How does a small protein grip a surface that offers mostly nonpolar side chains and exposed backbone, with a few charges among them? It has to cover the greasy parts without crowding them, and without cutting polar groups off from water or a hydrogen-bond partner. That is the problem posed by this site on the Fe/B12 periplasmic-binding domain-containing protein from an Acidobacteriota bacterium.

Target sequence: MLIARVVVETLPGQVRIVADRMALLSGMGSLCTESDHRLIADWKVPSTGTTEGISEVLQAMNPEIVVVYPTLVSEED

Starting design, a 94-residue minibinder: SKFQKKAELTIFMLEQLIIFIEKATMPASIIKMKNKVKKVINKFKKRAKETEDPESEELRELFKELERLLKELIKAIKEYLKKHPDEVHIKKNQ

This is the structural model for those sequences.
């Protein structure tokens, strides 16, 4: 498993609804809303996870997302 | 194997979409697609446990179907939510 740190920018005032949807997902953790349009989360994903696949799932669920900035962070191994 | 890892990711993505569909209010067409996806995932997992060849032709065909279903499901969800922005609500447990 890898941790994907995702920074998500939403339409103004839409961060809470996006956060609520993201909180449903398996492996989703450390959700923090930074503003009315930006949140950060750490998403535990399979070690084969791709930034494109992760972003695609999030954007499919959330039309209010403007952009996703995913970074794959492996634990030391 | 690399095939098994690719299948793992595809199934993970589909499982996240299923969680969303089951918690949200979605049209019958998307629920039908979700049910088909669940069946193919279960078949893939069952055959993967039963075979000693993790890259068998049967598993590869099931994986191709999972990839096709992933693309179709993402497209369907995006199109629905684009047309119905006020209808994307998380169901309350009642």
């Amino acid at each position: 498993m890898l941790i994907a740190r995702v920074v998500v920018e939403t339409l103004p005032g839409q961060v809470r609804i996006v956060a609520d949807r993201m909180a449903l997902l398996s492996g989703m953790g450390s959700l923090c809303t930074e503003s009315d349009h930006r949140l950060i989360a750490d998403w535990k994903v399979p070690s084969t996870g791709t930034t494109e696949g992760i972003s695609e799932v999030l954007q499919a669920m959330n039309p209010e997302i403007v952009v996703v900035y995913p970074t794959l962070v492996s634990e030391e191994d | 194997s690399k095939f098994q890892k690719k299948a793992e990711l595809t199934i993970f993505m589909l499982e996240q979409l299923i969680i969303f569909i089951e918690k949200a209010t979605m049209p019958a067409s998307i629920i039908k697609m979700k049910n088909k996806v669940k069946k193919v995932i279960n078949k893939f997992k069952k055959r993967a446990k039963e075979t000693e060849d993790p890259e068998s032709e049967e598993l590869r065909e099931l994986f191709k179907e999972l990839e096709r279903l992933l693309k179709e499901l993402i497209k369907a969800i995006k199109e629905y939510l684009k047309k119905h922005p006020d209808e994307v609500h998380i169901k309350k447990n009642q």

Every structure and every change in binding described here comes from computation, not experiment. Each mutant is made from and compared with the baseline, the best design up to that point, and replacements are always in the binder.

## I90V

Q: Binder I90, in the loop after helix 3, rests against target R21 and L24. What happens when I90V trims it by one carbon?

A: The predicted effect is neutral, and the baseline stays. Valine still meets target L24 but no longer reaches R21, which suggests that this particular contact with the arginine contributes little.

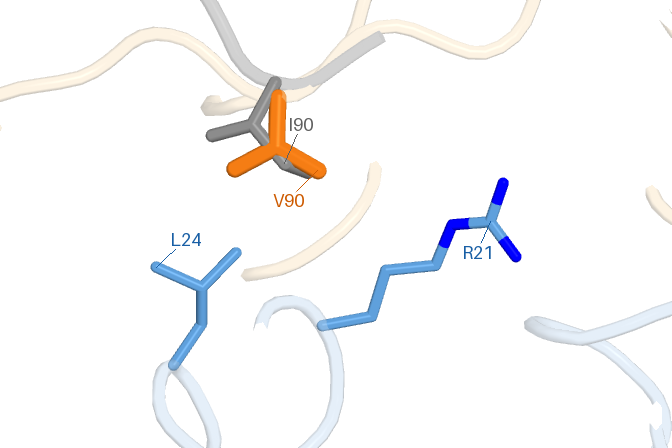
I90V beside target R21 and L24, with the old side chain gray, the new one orange and target residues blue. In every panel, a dashed line is a polar contact in that particular model; the text counts only contacts that most of the models share.

## F12I

Q: On binder helix 1, F12 lies against target W43, V45 and P46. How does F12I, which exchanges the ring for a branched chain, fare?

A: The predicted effect is strongly negative, so F12 is kept. The mutant cannot be placed reliably on the target, leaving its contacts unknown. Phenylalanine's broad, flat face probably covers this patch in a way isoleucine cannot.

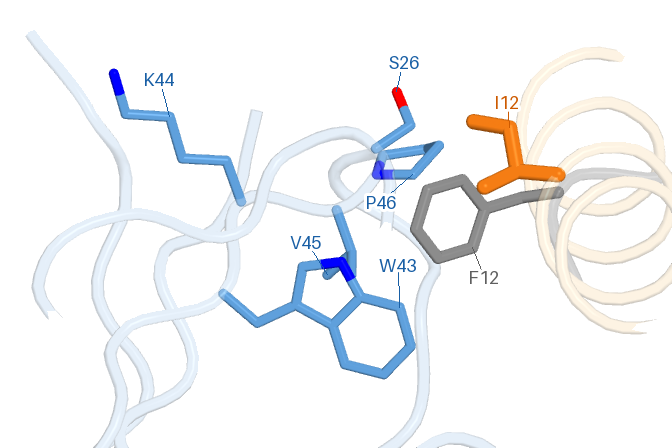
F12I with target S26, W43, K44, V45 and P46.

## K23Q

Q: Binder K23, on helix 1, touches target L24. Does removing its charge with K23Q matter?

A: The prediction hardly moves, and lysine stays. Glutamine also touches target L24, so the contact seems not to depend on a positive charge.

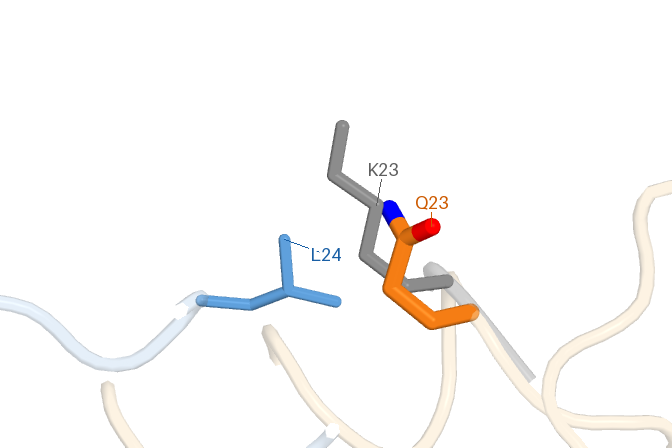
K23Q next to target L24.

## M13L

Q: M13 of binder helix 1 sits over G53 and V57 of the target. What does M13L do?

A: Its predicted effect is positive, and this mutant becomes the baseline. Leucine keeps the same partners. Elsewhere, binder I74, I77 and V88 gain contacts with target V57, A60 and P63 respectively, while binder I19 leaves target L24. The shorter, less flexible leucine may fit more neatly beside the glycine and let helix 3 settle against the target.

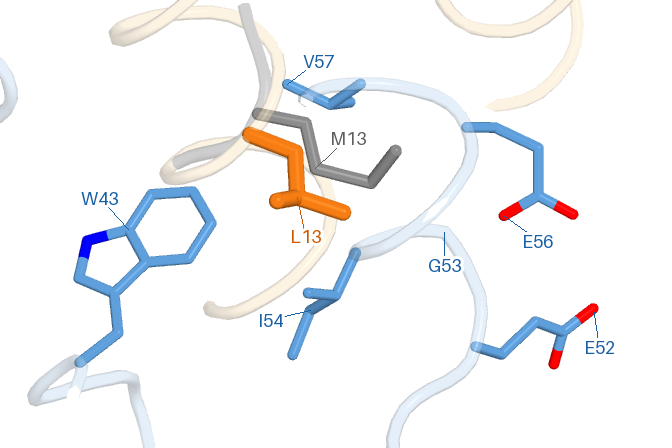
M13L among target W43, G53, I54 and V57.

## I74L

Q: On binder helix 3, I74 contacts target E56 and V57. What comes of moving its branch point with I74L?

A: The predicted effect is neutral, and I74 remains. Leucine holds both partners, although binder L17 loses touch with target M61. Either aliphatic shape appears to serve here.

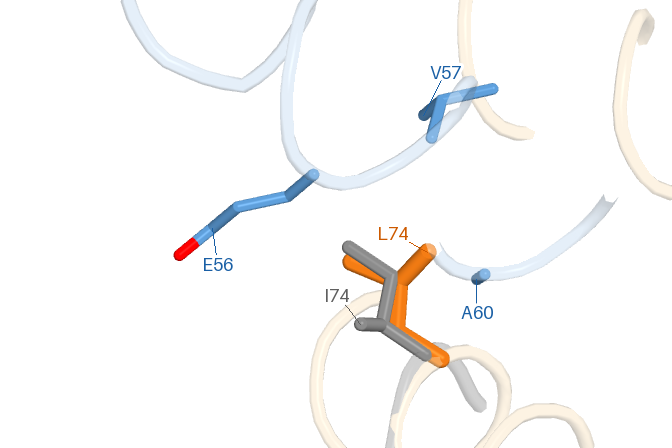
I74L facing target E56, V57 and A60.

## I74H

Q: What if I74H puts a polar ring in place of the same isoleucine, against target E56 and V57?

A: The predicted effect is large and negative, and the baseline is retained. Histidine touches target A60 instead, and binder I77, V88 and I90 lose their respective contacts with target A60, P63 and R21. The ring's shape or polarity may suit this spot poorly, shifting the binder as a whole.

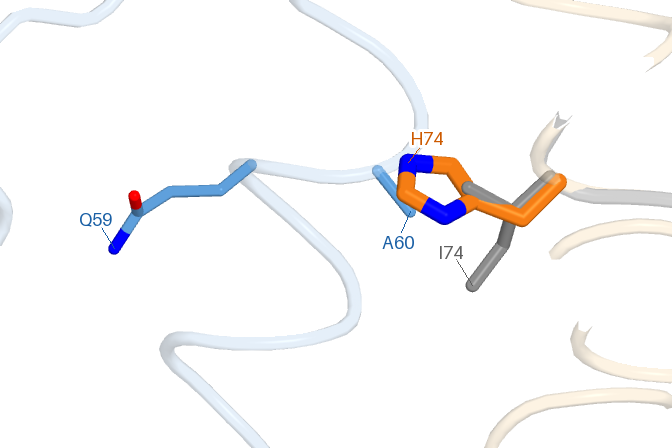
I74H near target Q59 and A60, with the old binder laid onto the new pose.

## Q16Y

Q: Q16 on binder helix 1 hydrogen-bonds to the backbone of target S26 and leans on target W43. How does Q16Y compare?

A: It has a strongly negative predicted effect and is set aside. Tyrosine reaches target L25, W43, V57 and M61, but the hydrogen bond is gone. The extra nonpolar contact apparently cannot repay the lost bond or the cost of accommodating a bulky ring.

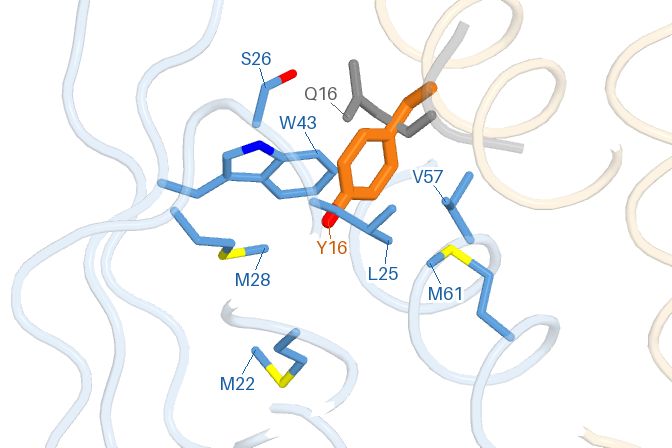
Q16Y surrounded by target L25, S26, W43, V57 and M61.

## L9F+F63L

Q: Binder L9, on helix 1, touches target T48, while binder F63, on helix 3, has no lasting contact with the target. What does L9F+F63L bring?

A: Together they have a neutral predicted effect, and neither is carried forward. F9 spreads across target P46, G49, T50, G53 and I54, and L63 stays off the interface. Binder K5 gains a backbone hydrogen bond with target T48 and binder I19 regains target L24, but binder I74 and I77 lose target V57 and A60. Gains along helix 1 may offset losses along helix 3, though the two replacements cannot be judged separately.

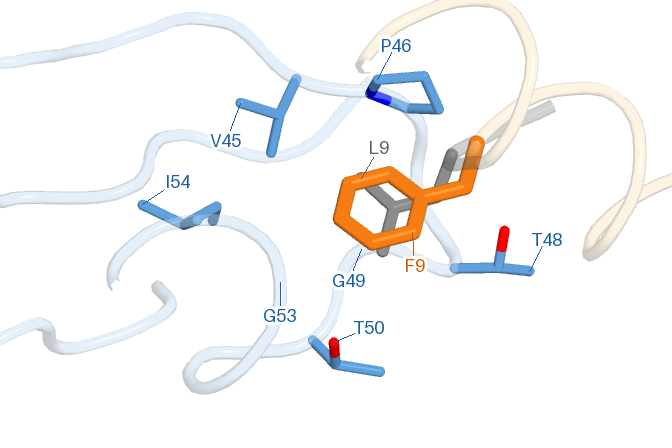
L9F with target P46, T48, G49, T50, G53 and I54.

## I77F

Q: I77 on binder helix 3 meets target A60. What follows from enlarging it with I77F?

A: Predicted binding is about the same, so isoleucine stays. Phenylalanine touches target M61 as well as A60, while binder Q16 and F20 pick up target S26 and R21 respectively. There seems to be room for a ring, but no clear reward for it.

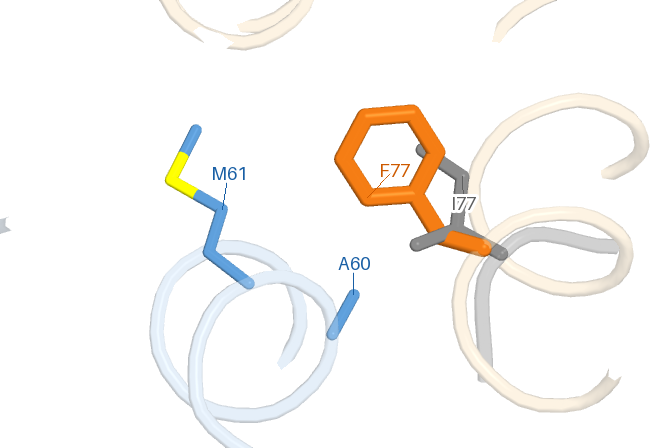
I77F beside target A60 and M61.

## L13D

Q: Binder L13 covers target G53 and V57 from helix 1. How does the interface respond to the negative charge of L13D?

A: The predicted effect is negative, and leucine is kept. Aspartate holds only target V57. Binder L9 slides from target T48 to G49, and binder I74 and I77 lose target V57 and A60. A carboxylate is costly to strip of water, which probably explains why it does worse than leucine on this nonpolar spot.

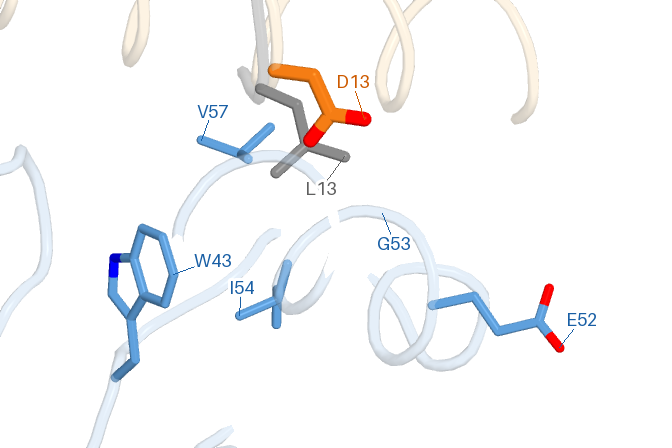
L13D near target W43, E52, G53, I54 and V57.

## V88M

Q: In the binder's loop after helix 3, V88 touches target R21 and P63. Does the longer side chain of V88M make a difference?

A: The predicted effect is negligible, leaving the baseline in place. M88 touches target P63 and makes a backbone hydrogen bond with R21. Binder Q16 gains contact with target S26, while binder I74 and I77 lose target E56 and A60. This looks like an even trade.

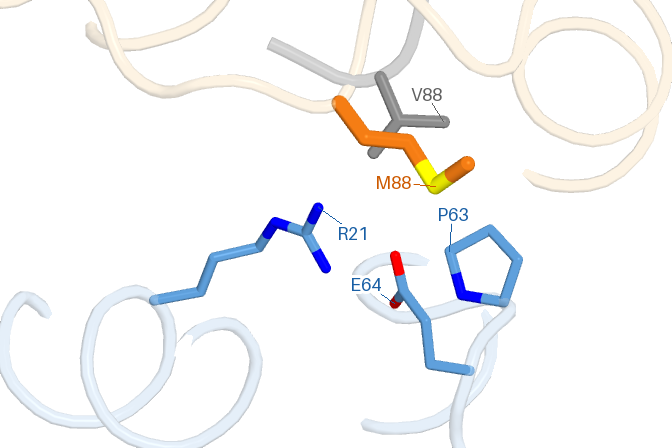
V88M with target R21, P63 and E64.

## L81M

Q: L81 of binder helix 3 lies against target P63. What happens with the unbranched side chain of L81M?

A: The predicted effect is positive, and L81M joins M13L in the baseline. Methionine spans target R21, M61 and P63. Target R21 also gains a contact with binder F20 and a hydrogen bond with the backbone of binder P85, while binder L17, I74 and V88 lose target M61, V57 and P63 respectively. Methionine's reach and flexibility probably let it fill a space that leucine leaves open.

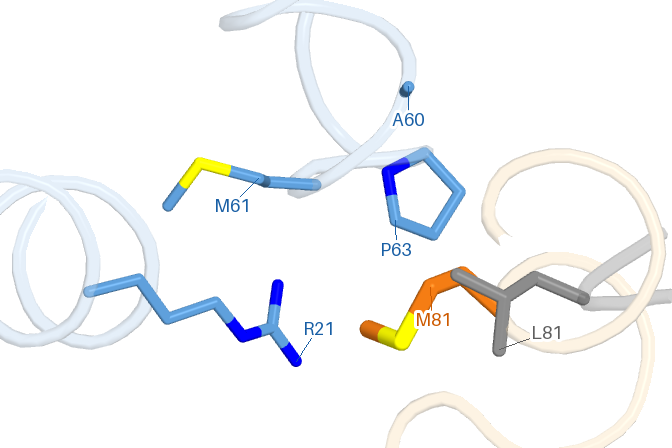
L81M among target R21, A60, M61 and P63.

## K23N

Q: Binder K23 still touches target L24 from helix 1. What about K23N, which is both shorter and uncharged?

A: The predicted effect is neutral, and K23 remains. Asparagine keeps the contact with target L24, as glutamine does, suggesting that neither length nor charge is critical here.

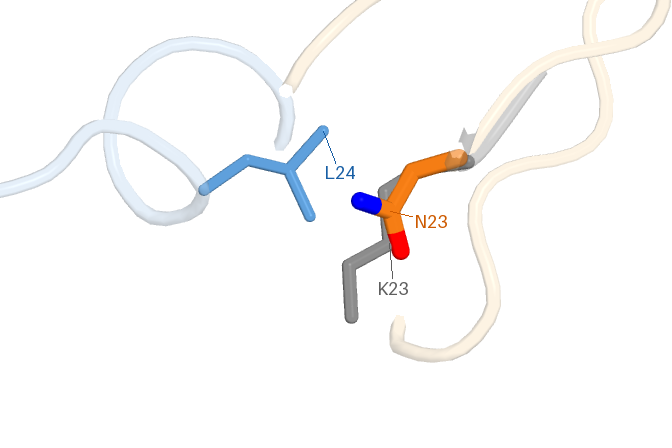
K23N next to target L24.

## L9M+A24V

Q: In this baseline, binder L9 on helix 1 only grazes target P46, T48 and T50, and binder A24, in the following loop, makes no consistent contact. How does L9M+A24V fare?

A: The pair has a positive predicted effect, and both replacements enter the baseline. M9 settles against target P46 and I54, and V24 brushes target L24. Binder K23 gains a hydrogen bond to the backbone of that leucine, and binder L17 and I74 regain target M61 and V57, though the bond between binder P85 and target R21 disappears. Both ends of helix 1 may be better seated, but neither replacement can be credited alone.

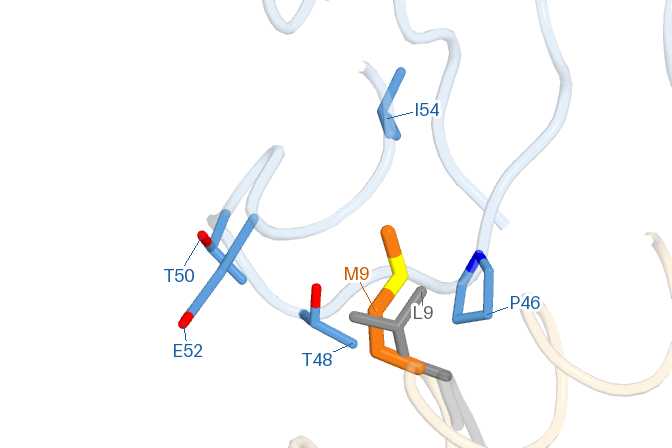
L9M with target P46, T48, T50, E52 and I54.

## F20T

Q: F20 on binder helix 1 contacts target R21 and M61. What does the small, polar side chain of F20T do there?

A: The predicted effect is strongly negative, so phenylalanine stays. Threonine retains only target M61. Binder Q16 loses its packing against target L25 and S26, and binder K23 its hydrogen bond, although binder I74 gains target A60. The ring likely fills the space between arginine and methionine and steadies the neighboring contacts.

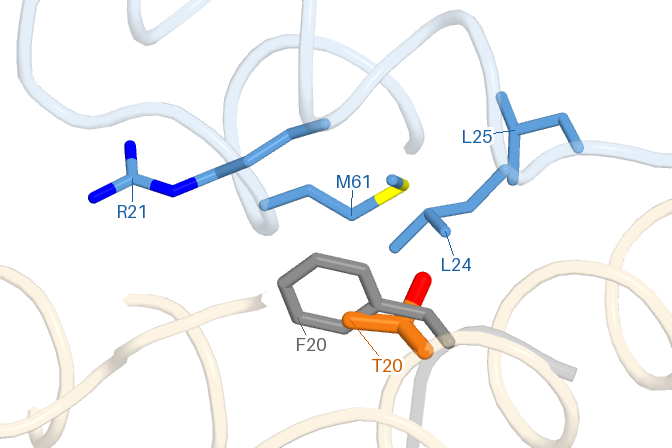
F20T facing target R21, L24, L25 and M61.

## K82I

Q: K82 on binder helix 3 makes only glancing contact with target P63. What results from making it nonpolar with K82I?

A: The prediction is essentially unchanged, as is the baseline. Isoleucine also just skims target P63, and binder M81 loses target M61. The position is probably too peripheral for added hydrophobicity to help.

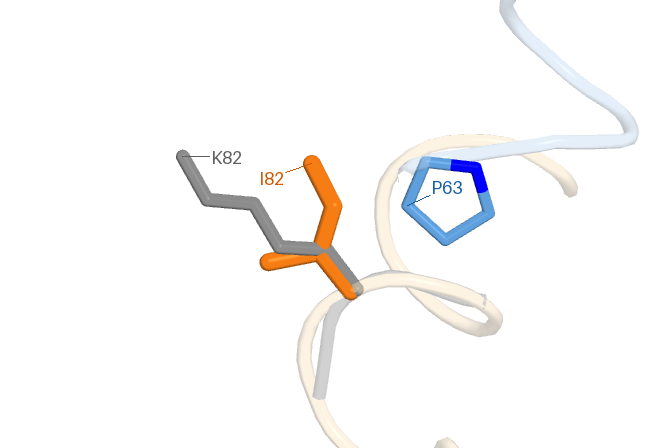
K82I near target P63.

## Q16N

Q: Binder Q16 now nestles against target L25, S26 and W43, still hydrogen-bonded to the S26 backbone. What if Q16N shortens it by one carbon?

A: The predicted effect is neutral, and glutamine is retained. Asparagine preserves the hydrogen bond and the contacts with target L25 and W43, although binder K23 loses its bond to target L24 and binder M81 leaves target R21. Taken with Q16Y, this suggests that a compact amide able to reach the backbone matters more than its exact length.

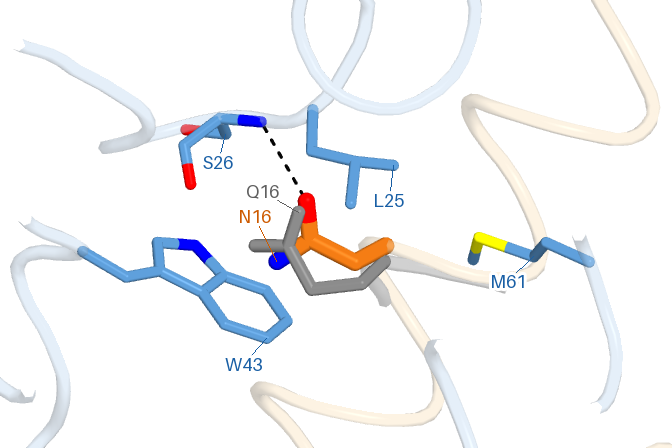
Q16N with target L25, S26, W43 and M61.

## The resulting design

The best design in the series carries L9M+M13L+A24V+L81M, and relative to the start the predicted effect is large and positive. Its interface is modelled with confidence.

Final sequence: SKFQKKAEMTIFLLEQLIIFIEKVTMPASIIKMKNKVKKVINKFKKRAKETEDPESEELRELFKELERLLKELIKAIKEYMKKHPDEVHIKKNQ

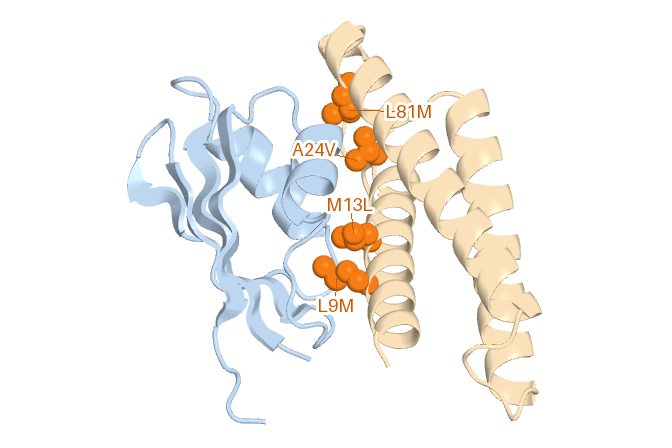
The whole final complex, with the target pale blue, the binder pale orange and side chains that differ from the start as orange spheres.

## What this target wants

The predictions favor a mostly nonpolar face built from binder helices 1 and 3, with a polar anchor within it. On helix 1, they favor phenylalanine at 12, over target W43, V45 and P46, and at 20, against target R21 and M61. Between these rings, position 16 suits glutamine or asparagine, bonded to the backbone of target S26. Leucine is the preferred residue of those tried at 13, over target G53 and V57. Methionine at 9 is favored together with valine at 24, their separate contributions being unknown.

On helix 3, the predictions favor isoleucine or leucine at 74, near target V57, and methionine at 81, reaching target R21, M61 and P63. Binder positions 23, 77, 82, 88 and 90 tolerate the replacements tried without clear gain.

The predictions argue against trading either ring for a smaller side chain, and against aspartate at 13, tyrosine at 16 or histidine at 74. Touching more of the target is not enough to improve predicted binding: the favored side chains match the shape and polarity of the patch they cover.